Mutating a nanobody against a molybdate transport regulatory protein

A glutamate stands at one side of the site studied here, offering a hydrogen bond and a negative charge beside a largely uncharged stretch of strand. It belongs to the target, a molybdate transport system regulatory protein from Bacteroidota, or possibly one domain of it. The binder was a 124-residue nanobody. All structures and changes in binding described here were predicted, and none was measured.

Target sequence: MNTLKGTINSLTISGNLTLIGIKVGHINMSAIVIDTPKTAPYLTVENSISVIFKETEVILAKGNTDLISMRNKIKGVIEKIISEELLSKIIIKSSVGNITSIITTNAVKQLELKIGDEVTAMIKTNEIMLSE

Starting nanobody, numbered sequentially along its chain: QVQLQESGGGLVQAGGSLRLSCAASEHTDSILSLGWFRQAPGKEREFVAAILRNSGVTYYADSVKGRFTISRDNAKRTQYLQMSSLKPEDTAVYYCAAGLRATIGPSPSFYDYWGQGTQVTVSS

In the starting model, the nanobody's CDR3 ran along a target strand, pairing the backbones of Ala102 and Ile104 with target Ile13 and Leu11. Tyr59 in CDR2 lay against target Val45 and Glu46 and hydrogen-bonded to the glutamate, while framework Asp62 placed a like charge nearby. Each step mutated the template, meaning the best design so far, and was compared with it.

Step 1. Ile104Val shortened a CDR3 residue that rested against target Leu11 and shared a backbone hydrogen bond with it. The mutation was predicted to weaken binding and was dropped. The variant had no reliable pose. Valine can make the same backbone bond, so the missing methyl group probably mattered for hydrophobic packing.

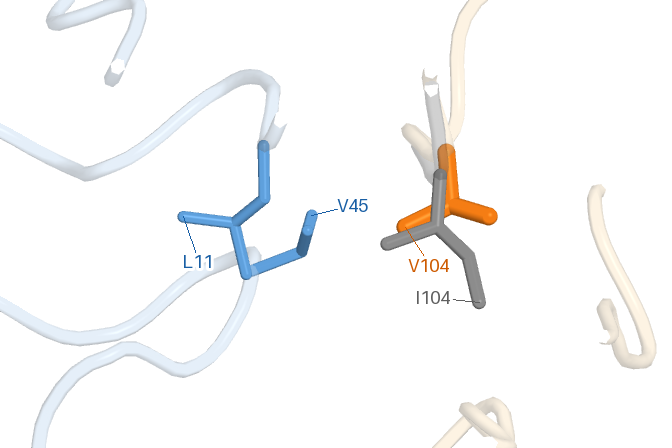
Ile104Val near target Leu11 and Val45, with the old side chain gray, the new one orange and target residues blue. In every panel, a dashed line is a polar contact in that particular model; the description keeps to bonds found in a majority of the models.

Step 2. Ser55Phe/Phe110Tyr changed a CDR2 serine with a backbone hydrogen bond to target Lys38 and a CDR3 ring lying against target Ser10. Compared with the template, the pair was predicted to reduce affinity, and neither was kept. The binding geometry became uncertain. Either the new ring at 55 or the added hydroxyl at 110 may have fitted poorly.

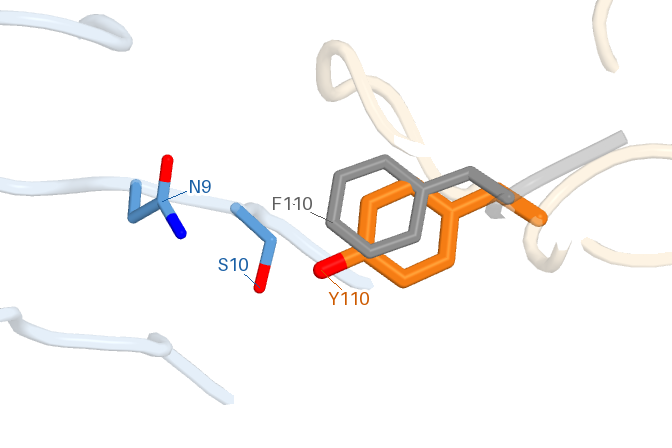
Phe110Tyr beside target Asn9 and Ser10.

Step 3. Phe110His put a smaller, more polar ring in place of the one against target Ser10. Under this mutation, predicted affinity held about steady, and the template stayed unchanged. Histidine also leaned on Ser10, suggesting that this polar part of the strand did not require a strongly hydrophobic partner.

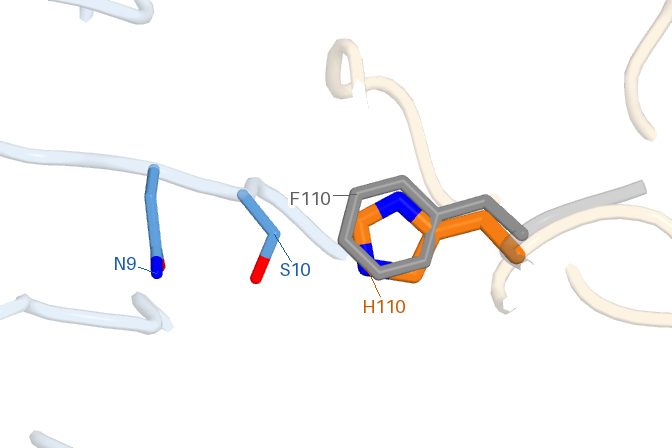
Phe110His beside target Asn9 and Ser10.

Step 4. Asn54Asp added a negative charge at a CDR2 position with no lasting target contact. It improved predicted binding and entered the template. Aspartate made no lasting contact either, but the nanobody's Thr103 now packed against target Thr12. The effect may have been indirect, through loop shape or electrostatics, and the local contacts did not explain it.

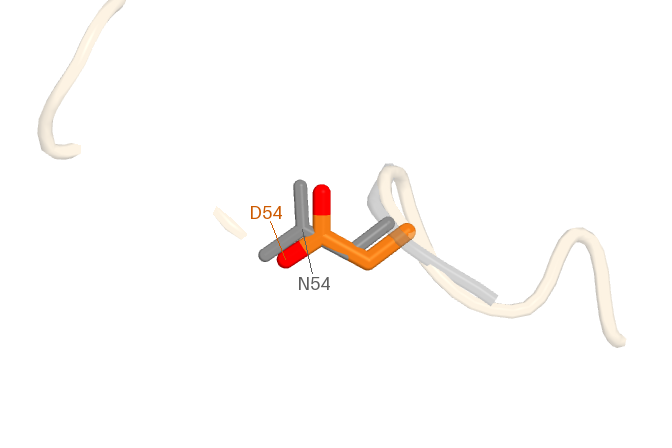
Asn54Asp, with no target residue close enough to be drawn.

Step 5. Val57Phe/Thr103Arg enlarged two residues: CDR2 Val57 sat against target Pro37, and CDR3 Thr103 both touched and hydrogen-bonded to target Thr12. Relative to the template, the pair was predicted to reduce affinity sharply and was discarded. No dependable pose emerged. Both changes replaced compact, beta-branched side chains with bulky ones, and either could have crowded the interface.

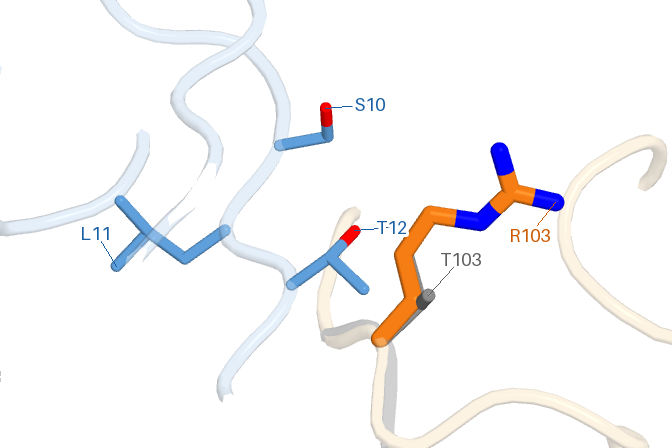
Thr103Arg near target Ser10, Leu11 and Thr12.

Step 6. Ala102Trp placed the largest side chain on a CDR3 residue whose backbone paired with that of target Ile13. With this mutation, computed affinity fell steeply, so alanine stayed. The variant could not be placed with confidence. Backbone pairing requires the chains to approach closely, and an indole ring probably obstructed that approach or distorted the loop.

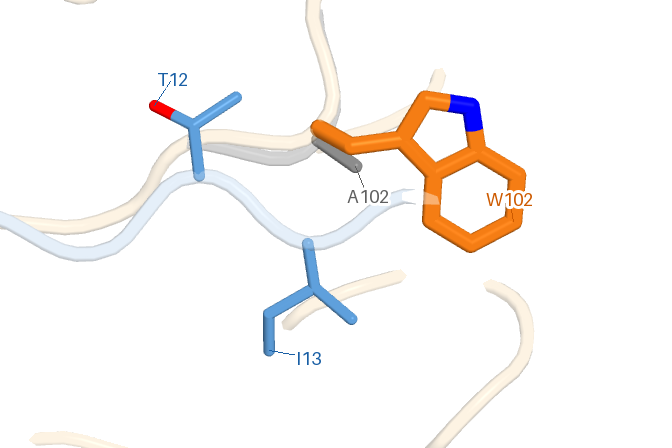
Ala102Trp laid onto the earlier design's pose, near target Thr12 and Ile13.

Step 7. Ser55Glu lengthened and charged the CDR2 residue that made a backbone hydrogen bond to target Lys38. It improved predicted binding and joined Asp54 in the template. The Lys38 bond disappeared, and glutamate settled against target Ile13, with no salt bridge in evidence. Its methylene groups may have covered the isoleucine while the carboxylate stayed in water, an arrangement unavailable to the phenylalanine of step 2.

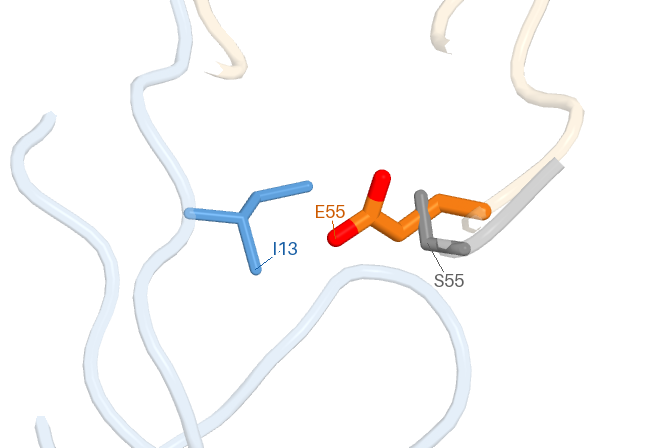
Ser55Glu beside target Ile13.

Step 8. Gly105Phe/Pro106Gly altered adjacent CDR3 residues that only grazed target Asn9. Compared with the template, the pair was predicted to reduce affinity greatly and was rejected. The model gave no trustworthy pose. Glycine permits unusual backbone angles and proline restricts them, so losing either could have reshaped the loop just beyond its paired segment.

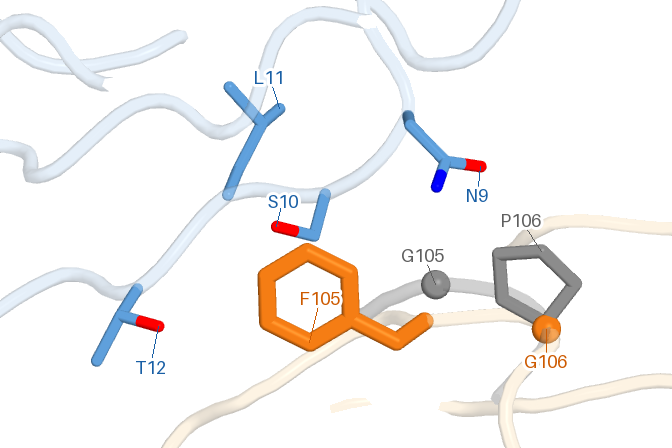
Gly105Phe/Pro106Gly laid onto the earlier design's pose, near target Asn9, Ser10, Leu11 and Thr12.

Step 9. Pro106Leu changed only the proline, with its faint contact to target Asn9. Under this mutation, predicted affinity dropped sharply, and proline was retained. The pose was again uncertain. Such a large effect from so slight a contact suggested that the proline ring served mainly to hold CDR3 in shape.

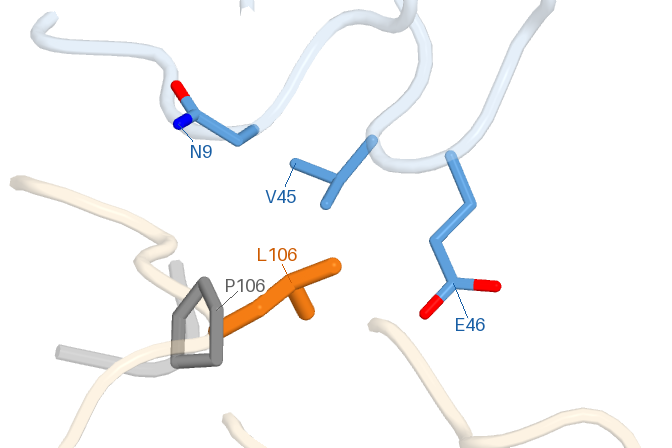
Pro106Leu near target Asn9, Val45 and Glu46.

Step 10. Thr103Ile/Pro106Ser removed the hydroxyl from the residue hydrogen-bonded to target Thr12 and replaced the proline next to target Asn9. The pair greatly weakened predicted binding and was set aside. No convincing complex formed. Isoleucine kept the beta branch but could not make a side-chain hydrogen bond. Losing the proline might have been enough, however, so the cost at 103 remained unknown.

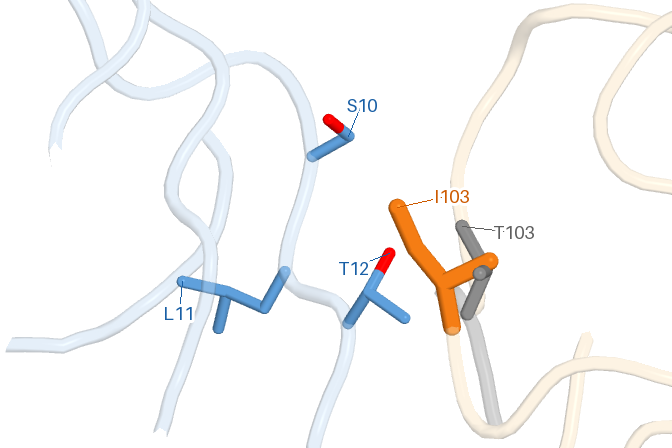
Thr103Ile laid onto the earlier design's pose, near target Ser10, Leu11 and Thr12.

Step 11. Leu52Met exchanged a branched CDR2 side chain, by now only brushing target Ile13, for a flexible, unbranched one. Against the template, it was predicted to reduce affinity drastically, and leucine stayed. The variant lacked a dependable pose. The light target contact hardly accounted for this, though leucine's shape may have supported the surrounding nanobody loops.

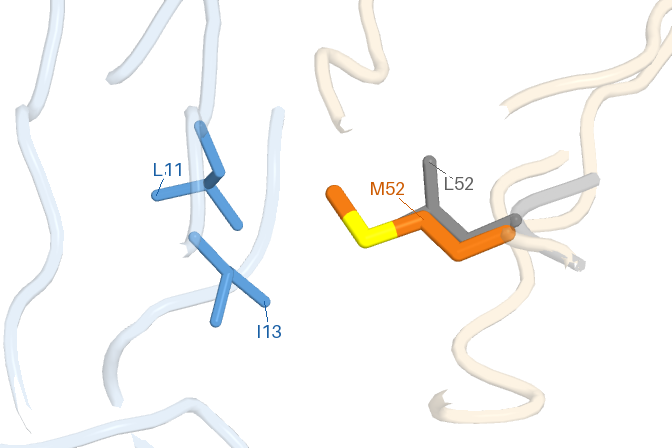
Leu52Met near target Leu11 and Ile13.

Step 12. Gly105Arg/Pro106Trp put two large side chains at the CDR3 positions that skimmed target Asn9. With this pair, computed affinity went far down, and the template was unchanged. No pose could be assigned confidently. Added bulk may have contributed, but the result also fitted the loss of the backbone preferences of glycine and proline.

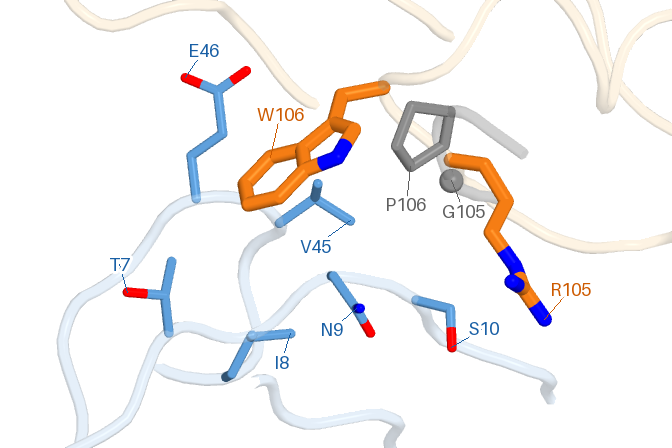
Gly105Arg/Pro106Trp near target Asn9, Ser10, Val45 and Glu46.

Step 13. Leu52Phe/Gly105Asn changed two lightly contacting residues, the leucine by target Ile13 and the glycine by target Asn9. The pair severely weakened predicted binding and was not adopted. Its placement on the target was unreliable. Asparagine can often adopt glycine-like backbone angles, but position 52 had already proved sensitive, so the glycine's own importance remained unresolved.

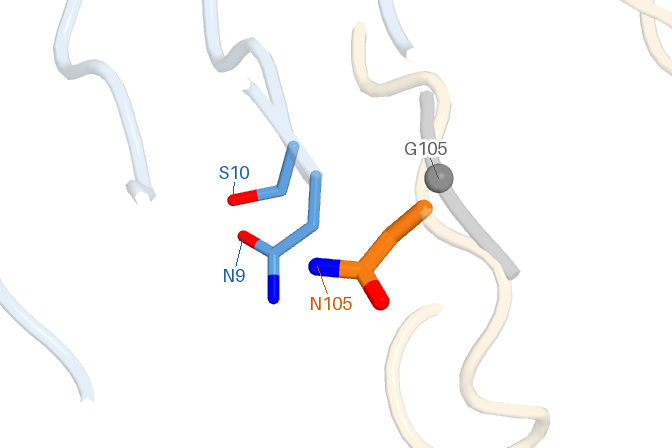
Gly105Asn beside target Asn9 and Ser10.

Step 14. Val57Ile/Phe110His added a methyl group to the residue against target Pro37 and revisited the ring against target Ser10. Compared with the template, the pair was predicted to enhance affinity, and both were carried forward. Ile57 kept the Pro37 contact, while His110 only grazed Asn9 and Ser10. A snugger hydrophobic fit at the proline was a plausible cause, since histidine alone had been neutral. That test used an earlier template, however, and Val57Ile was never tried alone.

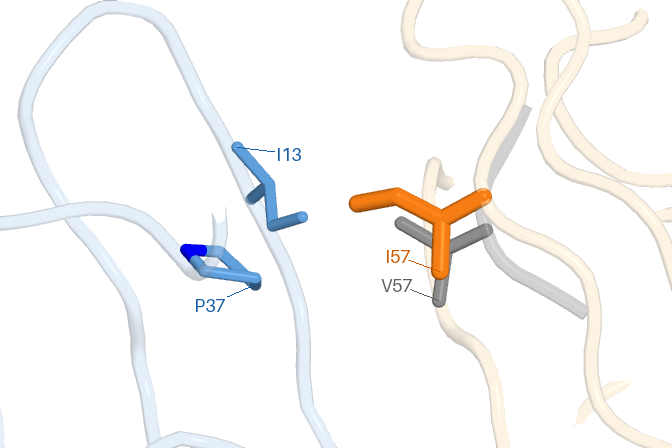
Val57Ile near target Ile13 and Pro37.

Step 15. Arg101Gln/Pro108Glu changed a CDR3 arginine in slight contact with target Thr12 and a proline with no persistent target contact. Under these mutations, predicted affinity stayed about level, so the template was kept. Gln101 packed against Thr12, and Glu108 found no regular partner. Both positions seemed tolerant, although opposing effects could have cancelled.

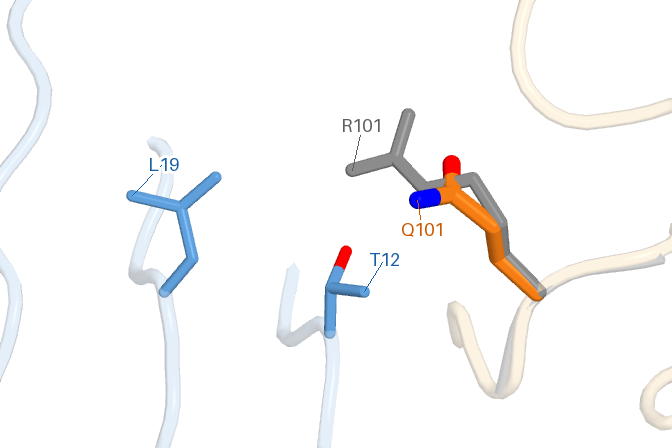
Arg101Gln near target Thr12 and Leu19.

The best design was the template from step 14, carrying Asn54Asp/Ser55Glu/Val57Ile/Phe110His. Its predicted binding was far better than that of the starting nanobody, and its interface was modelled with moderate confidence.

Final sequence: QVQLQESGGGLVQAGGSLRLSCAASEHTDSILSLGWFRQAPGKEREFVAAILRDEGITYYADSVKGRFTISRDNAKRTQYLQMSSLKPEDTAVYYCAAGLRATIGPSPSHYDYWGQGTQVTVSS

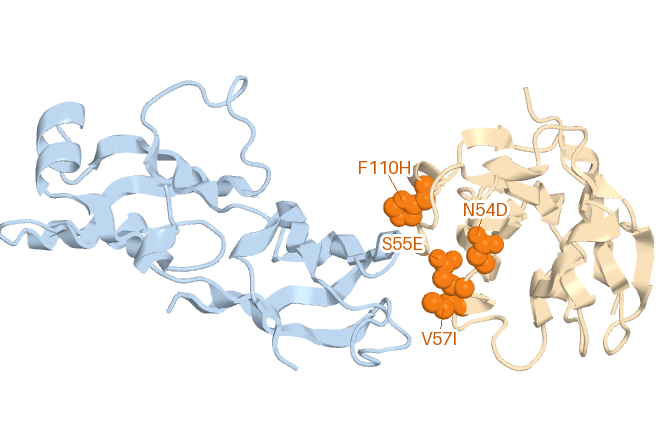
The final complex, with the target pale blue, the nanobody pale orange and side chains that differ from the start as orange spheres.

For this target, the predictions favored a CDR3 paired with the strand from Leu11 to Ile13. That meant a small alanine at nanobody position 102, threonine hydrogen-bonded to target Thr12 at 103, and a full-length isoleucine against target Leu11 at 104. Around this core, they favored glutamate at 55 against target Ile13, a branched aliphatic residue at 57 against target Pro37, and aspartate at 54 despite its lack of contact. Tyr59 held target Val45 and Glu46 but was never varied, nor was Asp62, with its like charge near Glu46. Position 110 accepted phenylalanine or histidine.

The predictions argued against bulk at 102, shortening Ile104, and replacing Leu52 or Pro106, which mattered far more than their light contacts implied. Thr103 and Gly105 also looked safest left alone, although they were only ever changed alongside other residues.